# Fitting an antibody to a bacterial nucleotidyltransferase domain protein

Our target is a bacterial protein containing a nucleotidyltransferase domain. The site is a highly charged surface of strands, loops and helices, and our binder is an antibody Fv.

Target sequence: MMYGLTDKQLVQIRQVLSRTPRLERAILFGSRAKGTNHPGSDVDLALFGESFALRDRFRLDNDLDDLDLPFTFDLLLYDQLTNPALRDHIDRVGVTLYEQTS

Starting antibody: VH: QVQLVQSGAEVKKPGASVKVSCKASGYTFTGSYLHWVRQAPGQGLEWMGRIYPNDGYTKYAPRLQDRVTMTRDTSTSTVYMELSSLRSEDTAVYYCARYSKDPGGSIHVWGQGTTVTVSS VL: DVVMTQSPLSLPVTLGQPASISCKSSQSLEDRDGYIFLNWFQQRPGQSPRRLIYKGSNRDSGVPDRFSGSGSGTDFTLKISRVEAEDVGVYYCMQQLERPRTFGQGTRLEIK

Structure prediction before any mutation:
């Protein structure tokens, strides 16, 4: 079990991420990345992709929600972040959950 | 205004390496992807790869991935492209280009180009 | 890789006459929301490429309205309604749906 997620849950999440068009990287941050999570903690993901837009995020949110997992996802577009403290947190503690191979 | 200024022309021998620079101004350097595209004499455009200057994350064209390295220096707003094991077919003009999400979401602004000549 | 095929590769045109350049892709460049991941660039002799058209049909700032882009799916066209002397150069289509980004071979436009 990593980040408070079972191996099955990790595989399910990674499979959704890997088939998401234009998504290049997804970086886990927040309490699960720091190891301070509880069972109901959100899965916080920073999303990277040159052509990855807000509408792609909405679609990914729906696809992750369809997994019917016992927690929710908080999805952020990294290149649209304006909060320096949040960007610094992601840069310091972020863990790569998905990276496109091509 | 957005501007990309590249380093000067280079002449190299086969087997050597070349490192071309691209200095950016007029926008937030870490906020946009920078691409490299080359053009052999009398030929078309070939995409080489790109870099995200914020963290240095790169993606390369599969044909070049064993020989190309892209880096950046955020303190000087400069991206570098290094091509190793040069061959005569690497003779080309090398361009950096900025991806712009607005307007249009595409490669948009190009540098002036850097001529690299590989000859024995 | 997405293969981009332009035709013609050489296009001699009389001043003031129309020109039409075809670009075909080996797979659709249109996503399910109707976004088109095709761009057109102009390269004048001795110059860097310049973006003309983005998203298949939108002219970039400062591009004359005699240039128009159209098409969908796998078939795209760049038209110049009346060719002027400054239009001499090579025109490239480029797809940015997938990596590697790929260009057509280029169409060299010349004045007869």
């Amino acid at each position: 079990m990593m980040y408070g997620l079972t191996d099955k849950q990790l595989v399910q999440i990674r499979q959704v991420l890997s088939r998401t068009p234009r998504l290049e990287r997804a970086i886990l941050f927040g309490s699960r990345a720091k190891g301070t999570n509880h069972p109901g903690s959100d899965v916080d993901l920073a999303l990277f992709g040159e052509s990855f837009a807000l509408r792609d995020r909405f679609r990914l949110d729906n696809d992750l929600d369809d997994l019917d997992l016992p927690f929710t996802f908080d999805l952020l577009l990294y290149d649209q972040l304006t909060n320096p403290a949040l960007r610094d947190h992601i840069d310091r503690v972020g863990v790569t959950l998905y990276e496109q191979t091509s | 205004q957005v501007q990309l200024v590249q380093s000067g022309a280079e002449v190299k021998k086969p087997g050597a390496s070349v490192k071309v620079s691209c200095k950016a101004s007029g926008y937030t350097f870490t906020g946009s992807y920078l691409h490299w595209v080359r053009q052999a004499p009398g030929q078309g455009l070939e995409w080489m790869g790109r870099i995200y200057p914020n963290d240095g994350y790169t993606k390369y064209a599969p044909r070049l991935q064993d020989r190309v390295t892209m880096t950046r220096d955020t303190s000087t707003s400069t991206v570098y492209m290094e091509l190793s094991s040069l061959r005569s077919e690497d003779t080309a003009v090398y361009y950096c280009a900025r991806y712009s999400k607005d307007p249009g979401g595409s490669i948009h602004v190009w540098g002036q180009g850097t001529t690299v000549t590989v000859s024995s | 890789d997405v293969v981009m095929t332009q035709s013609p590769l050489s296009l001699p045109v009389t001043l003031g006459q129309p020109a039409s350049i075809s670009c075909k892709s080996s797979q659709s460049l249109e996503d399910r929301d109707g976004y088109i991941f095709l761009n057109w660039f102009q390269q004048r002799p001795g110059q860097s490429p310049r973006r003309l058209i983005y998203k298949g049909s939108n002219r970039d700032s400062g591009v004359p309205d005699r240039f128009s882009g159209s098409g969908s799916g796998t078939d795209f066209t760049l038209k110049i309604s009346r060719v002027e002397a400054e239009d001499v150069g090579v025109y490239y289509c480029m797809q940015q749906l997938e990596r590697p980004r790929t260009f057509g071979q280029g169409t060299r436009l010349e004045i007869k």

Every structure and outcome here is a prediction, with no binding measurement behind it. Residues are numbered sequentially along each chain, not by an antibody scheme.

In the starting model, the heavy chain reaches target Arg25, Phe48, Tyr78 and Asp79, while the light chain faces target Arg22, Arg55 and Arg59. Both meet target Glu24 and Glu50. This design is our first running best.

## Around the target's acidic residues

We begin with heavy-chain Tyr57Thr + light-chain Arg99Tyr, a large predicted loss. The original tyrosine lies against target Arg25 and hydrogen-bonds to target Glu99, while the arginine forms a salt bridge with target Glu24 and a hydrogen bond with target Gln100. The variant cannot be placed reliably, and either replacement could be responsible.

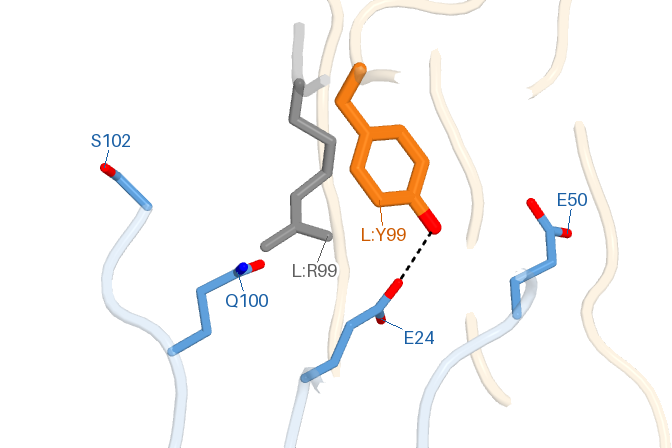
Light-chain Arg99Tyr near target Glu24 and Gln100, with the old side chain gray, the new one orange and the target's residues blue. Throughout, dashed lines are the polar contacts of just the one model drawn; the text follows the consensus of the predictions, so the two can differ.

Heavy-chain Lys101Leu is computed to be strongly unfavorable. This CDR-H3 lysine pairs with target Asp79 and hydrogen-bonds to the backbone of target Phe52. A leucine side chain can do neither, which probably explains why no convincing complex emerges.

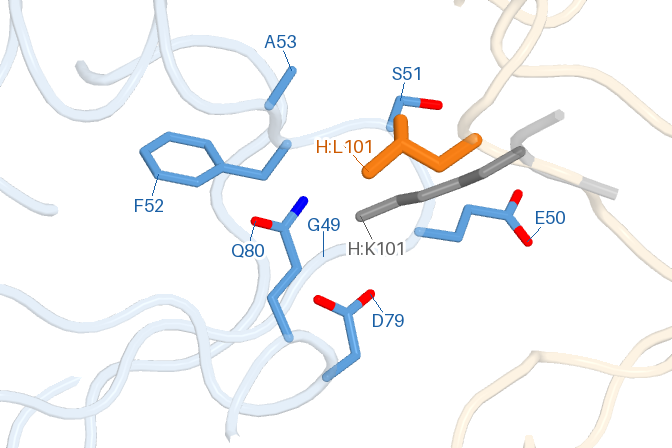
Heavy-chain Lys101Leu beside target Phe52 and Asp79.

In the same loop, heavy-chain Tyr99Lys is predicted to destabilize the complex severely. The tyrosine rests on target Glu50 and hydrogen-bonds to target Ser51. We have no dependable structure for the variant, but a positive charge near the glutamate seems a poor substitute for the ring.

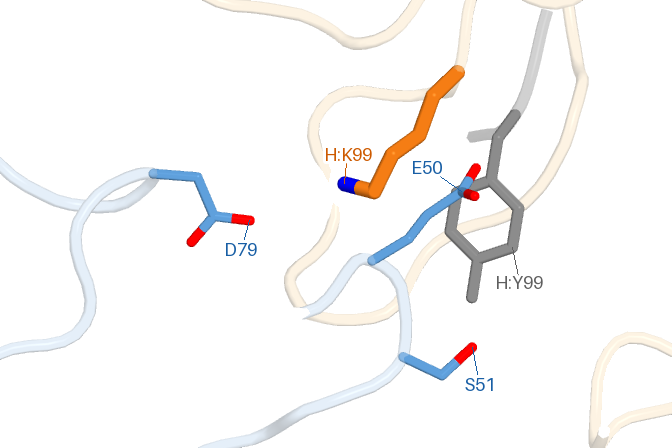
Heavy-chain Tyr99Lys with target Glu50, Ser51 and Asp79.

## The basic patch and the central loop

Light-chain Asp31Tyr, in CDR-L1, brings a large predicted loss. The aspartate forms salt bridges with target Arg22 and Arg55. A bulky neutral ring presumably forfeits that attraction, though its own position is uncertain.

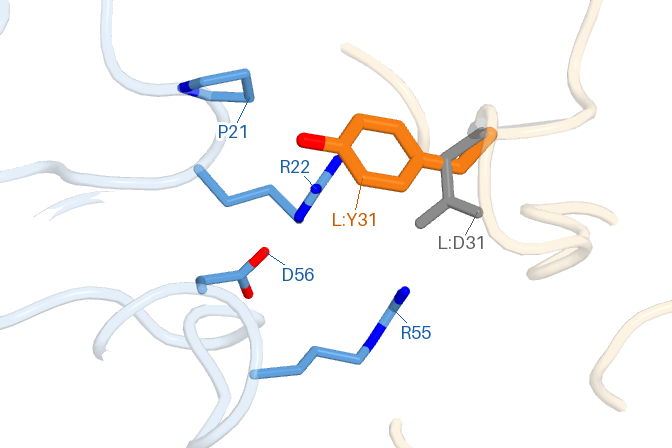
Light-chain Asp31Tyr, laid onto the earlier design's pose, near target Arg22 and Arg55.

Next comes heavy-chain His35Ala + Tyr99Phe, computed to be highly unfavorable. The histidine hydrogen-bonds to target Glu50, and the tyrosine to target Ser51. Both replacements remove the polar groups involved, but without a trustworthy model or either replacement alone, we cannot divide the cost.

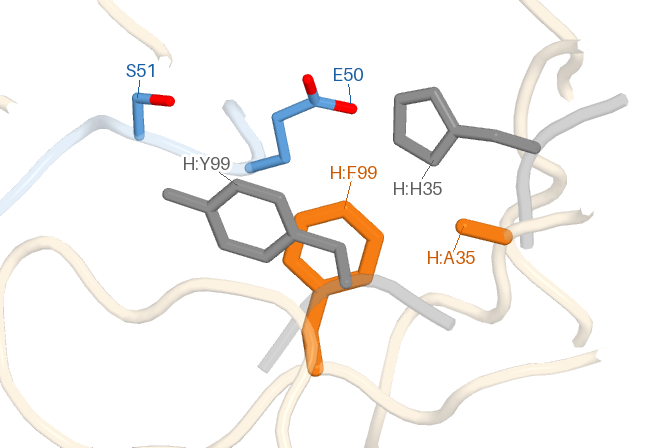
Heavy-chain His35Ala + Tyr99Phe at target Glu50 and Ser51.

## The strands facing CDR-H2 and CDR-L3

With heavy-chain Asp55Lys, we get a large predicted loss. The aspartate pairs with target Arg25, so reversing its charge plausibly turns attraction into repulsion. The modelled antibody finds no clear placement.

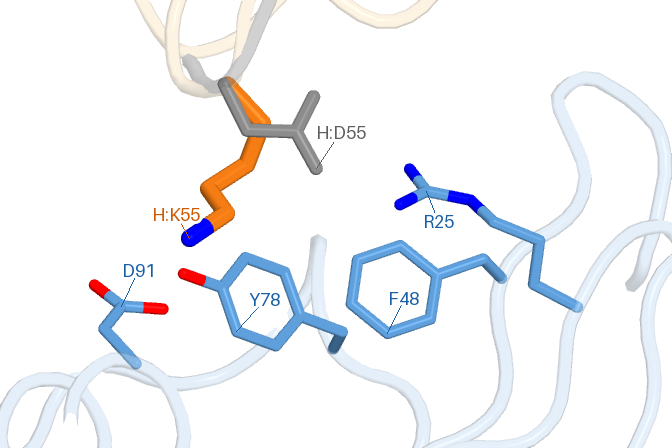
Heavy-chain Asp55Lys, overlaid on the earlier design's pose, near target Arg25, Phe48 and Tyr78.

Heavy-chain Asn54Tyr + Tyr57Thr is predicted to destabilize the complex greatly. The asparagine touches and hydrogen-bonds to target Tyr78, while the original tyrosine spans target Arg25 and Glu99. Crowding at one position or lost packing at the other could be at fault, but the new geometry is unresolved.

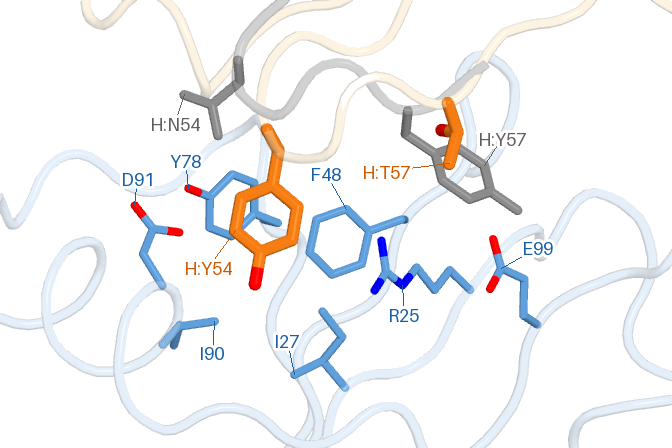
Heavy-chain Asn54Tyr + Tyr57Thr among target Arg25, Tyr78 and Glu99.

The next trial, heavy-chain Tyr57Glu + Lys101Leu, is computed to be very unfavorable and yields no reliable complex. It removes the ring on target Arg25 and the charge paired with target Asp79. The new glutamate might also repel target Glu99, but the leucine alone already produces a large predicted loss.

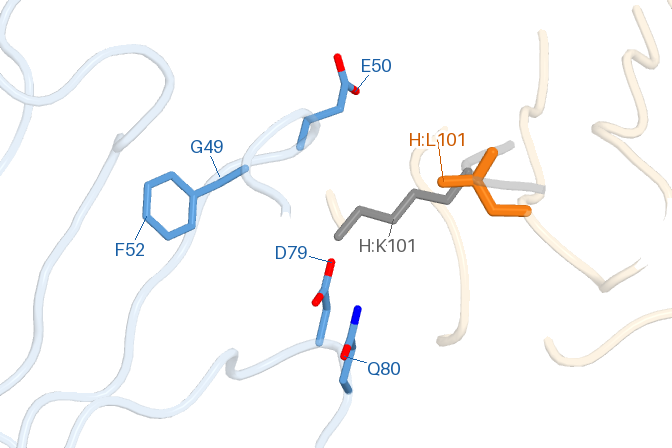
Heavy-chain Lys101Leu, superimposed on the earlier design's pose, near target Phe52 and Asp79.

Light-chain Arg99Phe, in CDR-L3, is a predicted gain and enters the running best. The salt bridge to target Glu24 and hydrogen bond to target Gln100 give way to a ring lying against that glutamate. Heavy-chain Lys59 now also touches target Glu24 and moves its hydrogen bond from the backbone of target Gln100 to the side chain, while heavy-chain Tyr99 loses its bond to target Ser51. Perhaps the new packing outweighs polar contacts that must compete with water.

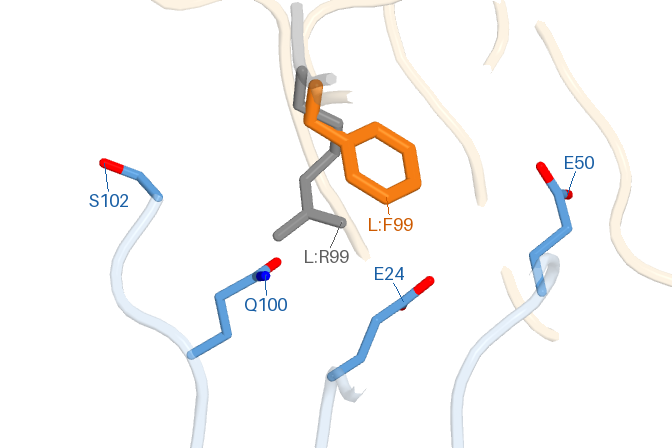
Light-chain Arg99Phe with target Glu24, Glu50 and Gln100.

On that background, heavy-chain Arg50Asn + Asn54Phe gives a large predicted loss. The arginine pairs with target Glu24, and the original asparagine hydrogen-bonds to target Tyr78. Neither replacement can reproduce its predecessor's interaction, a likely cost, although we cannot tell how this variant would sit.

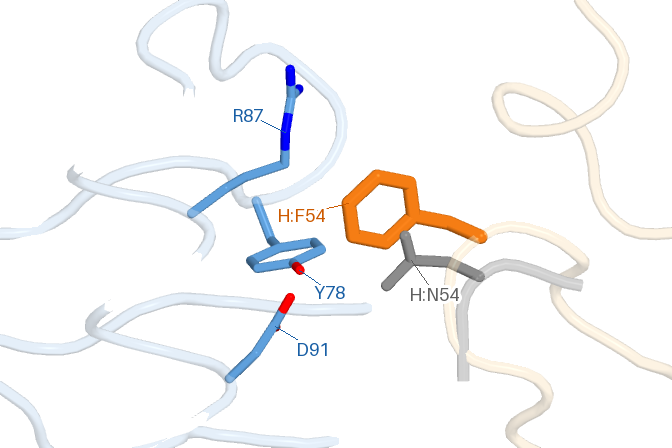
Heavy-chain Asn54Phe near target Tyr78, Arg87 and Asp91.

## CDR-H3 and the light-chain loops

Heavy-chain Lys101Met + light-chain Asp31Glu is predicted to destabilize the complex sharply. Methionine lacks the charge that engages target Asp79. Glutamate keeps the charge facing target Arg22 and Arg55, but its extra length may fit poorly with target Asp56 nearby. No credible structure helps us separate these possibilities.

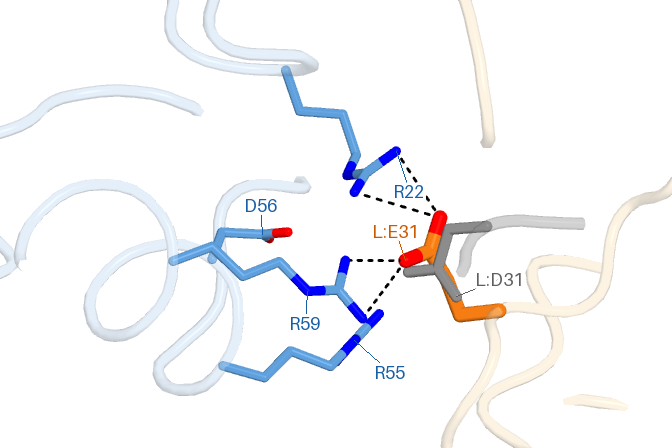
Light-chain Asp31Glu among target Arg22, Arg55 and Asp56.

For heavy-chain Lys101His + light-chain Phe99Tyr, the predicted loss is large. Histidine is shorter than lysine and mostly neutral, so it probably gives up the salt bridge to target Asp79. Tyrosine adds a hydroxyl to the ring against target Glu24, with an effect we cannot isolate in this uncertain model.

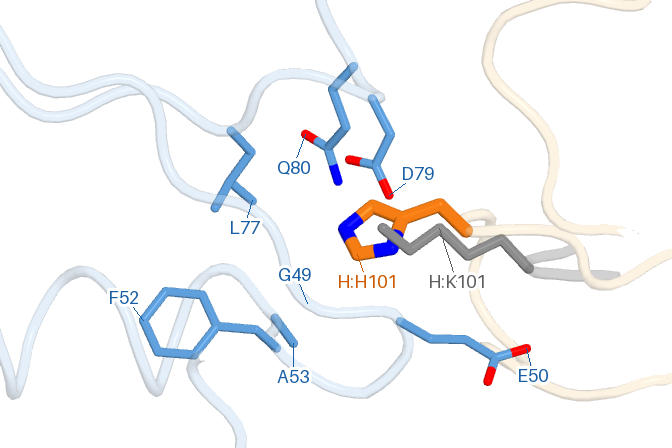
Heavy-chain Lys101His beside target Glu50, Phe52 and Asp79.

Light-chain Tyr35Arg + Arg101Ser is computed to be unfavorable. The new arginine trades packing against target Arg55 for a salt bridge to target Asp56, but sits near the like charge of target Arg22. The serine abandons a salt bridge to target Glu50 and a hydrogen bond to target Ser51. Light-chain Asp31 also loses its pairing with target Arg55, so the new contacts apparently fail to repay the old.

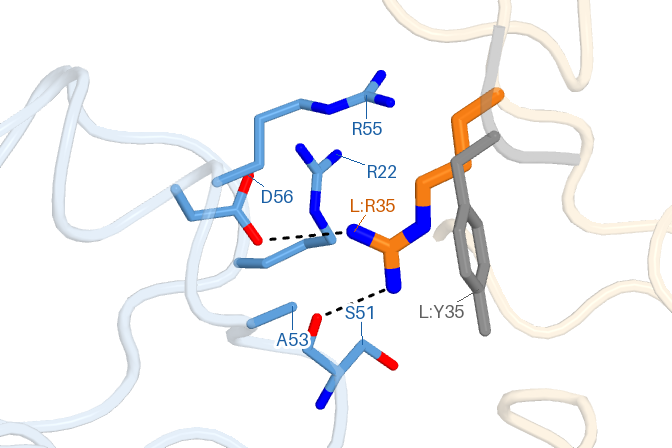
Light-chain Tyr35Arg with target Arg22, Arg55 and Asp56.

## Near target Arg25, Asp79 and Ser51

Back in CDR-H2, heavy-chain Asp55Thr + Tyr57His is predicted to destabilize the complex markedly. Threonine cannot keep the aspartate's salt bridge to target Arg25, and histidine's smaller ring may not span target Arg25 and Glu99 as the tyrosine does. The variant's placement is too doubtful to show which matters more.

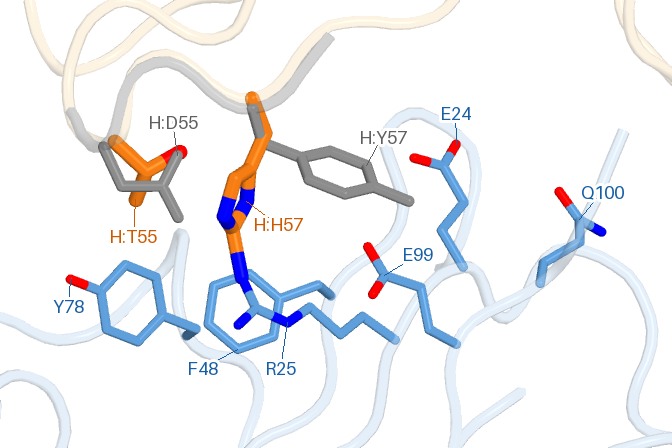
Heavy-chain Asp55Thr + Tyr57His near target Arg25, Phe48 and Glu99.

Heavy-chain Gly31Lys, in CDR-H1, is a predicted loss. The glycine has no lasting target contact, and the lysine only grazes target Asp79, Leu81 and Arg87. Heavy-chain Tyr99 regains its hydrogen bond to target Ser51, so the contacts do not readily explain the result.

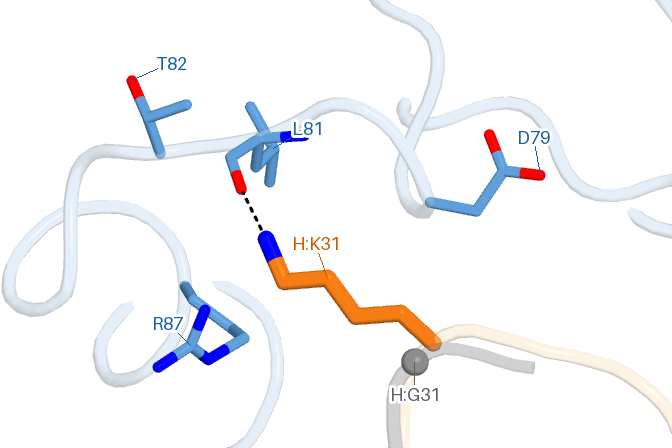
Heavy-chain Gly31Lys near target Asp79, Leu81 and Arg87.

Heavy-chain Gly31Lys + Ser32Asp is computed to be favorable, and both replacements join the running best. Neither original residue holds onto the target, nor does the new aspartate. The lysine just brushes target Asp79, but heavy-chain Tyr33 now lies against that residue. Since the lysine alone is a predicted loss, the aspartate makes the difference in this pairing, perhaps by adjusting how the loop sits.

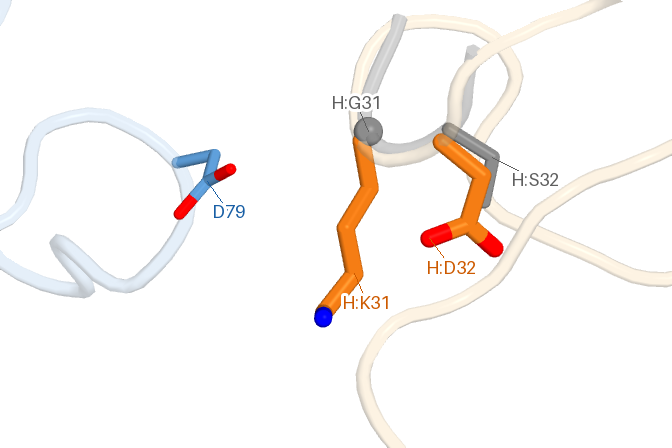
Heavy-chain Gly31Lys + Ser32Asp beside target Asp79.

Heavy-chain Pro103Val + light-chain Gln96Asn is predicted to stabilize the complex, and we carry both forward. Neither proline nor valine makes a persistent target contact from this CDR-H3 position, and the asparagine in CDR-L3 keeps the glutamine's backbone hydrogen bond to target Ser51. Heavy-chain Tyr99 exchanges a hydrogen bond to the backbone of target Glu50 for one to target Ser51. The effect may be indirect, through loop shape, and we cannot credit either replacement alone.

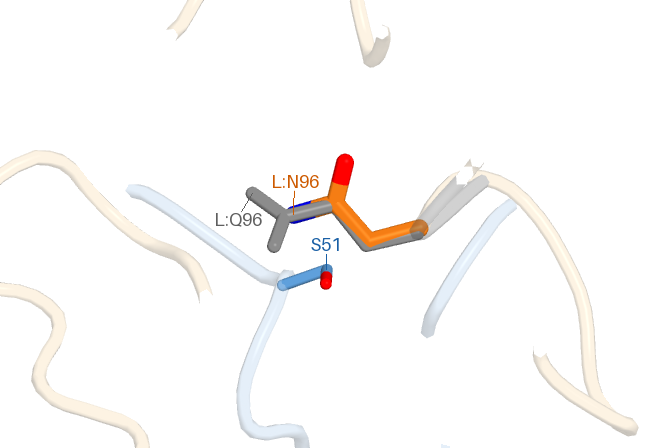
Light-chain Gln96Asn next to target Ser51.

## The interface as a whole

That design is the overall best, a large predicted gain over the start, with a confidently modelled interface. It carries heavy-chain Gly31Lys + Ser32Asp + Pro103Val and light-chain Gln96Asn + Arg99Phe.

Final antibody: VH: QVQLVQSGAEVKKPGASVKVSCKASGYTFTKDYLHWVRQAPGQGLEWMGRIYPNDGYTKYAPRLQDRVTMTRDTSTSTVYMELSSLRSEDTAVYYCARYSKDVGGSIHVWGQGTTVTVSS VL: DVVMTQSPLSLPVTLGQPASISCKSSQSLEDRDGYIFLNWFQQRPGQSPRRLIYKGSNRDSGVPDRFSGSGSGTDFTLKISRVEAEDVGVYYCMQNLEFPRTFGQGTRLEIK

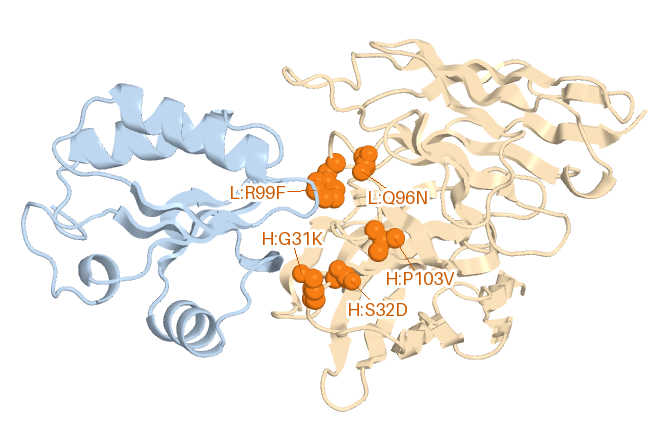
The whole final complex, with the target pale blue, the antibody pale orange and the side chains that differ from the start as orange spheres.

So what does this target want? The predictions favor matching its charges patch by patch. That means positive side chains at heavy-chain Lys101 for target Asp79, heavy-chain Arg50 for target Glu24 and Glu50, and light-chain Arg101 for target Glu50. It also means short acidic ones at heavy-chain Asp55 for target Arg25 and light-chain Asp31 for target Arg22 and Arg55.

Among those charges, the predictions favor rings: heavy-chain Tyr99 on target Glu50, and light-chain Phe99 rather than arginine on target Glu24. They also support keeping heavy-chain Tyr57, light-chain Tyr35 and the hydrogen-bonding heavy-chain His35 and Asn54, although these, like the antibody's two salt-bridging arginines, are replaced only alongside another residue.

The changes to avoid are removing the charge at heavy-chain Lys101 or light-chain Asp31, reversing it at heavy-chain Asp55, and trading the ring at heavy-chain Tyr99 for a charge. Apart from the phenylalanine, the predicted gains come from loop positions whose side chains make little direct contact with the target.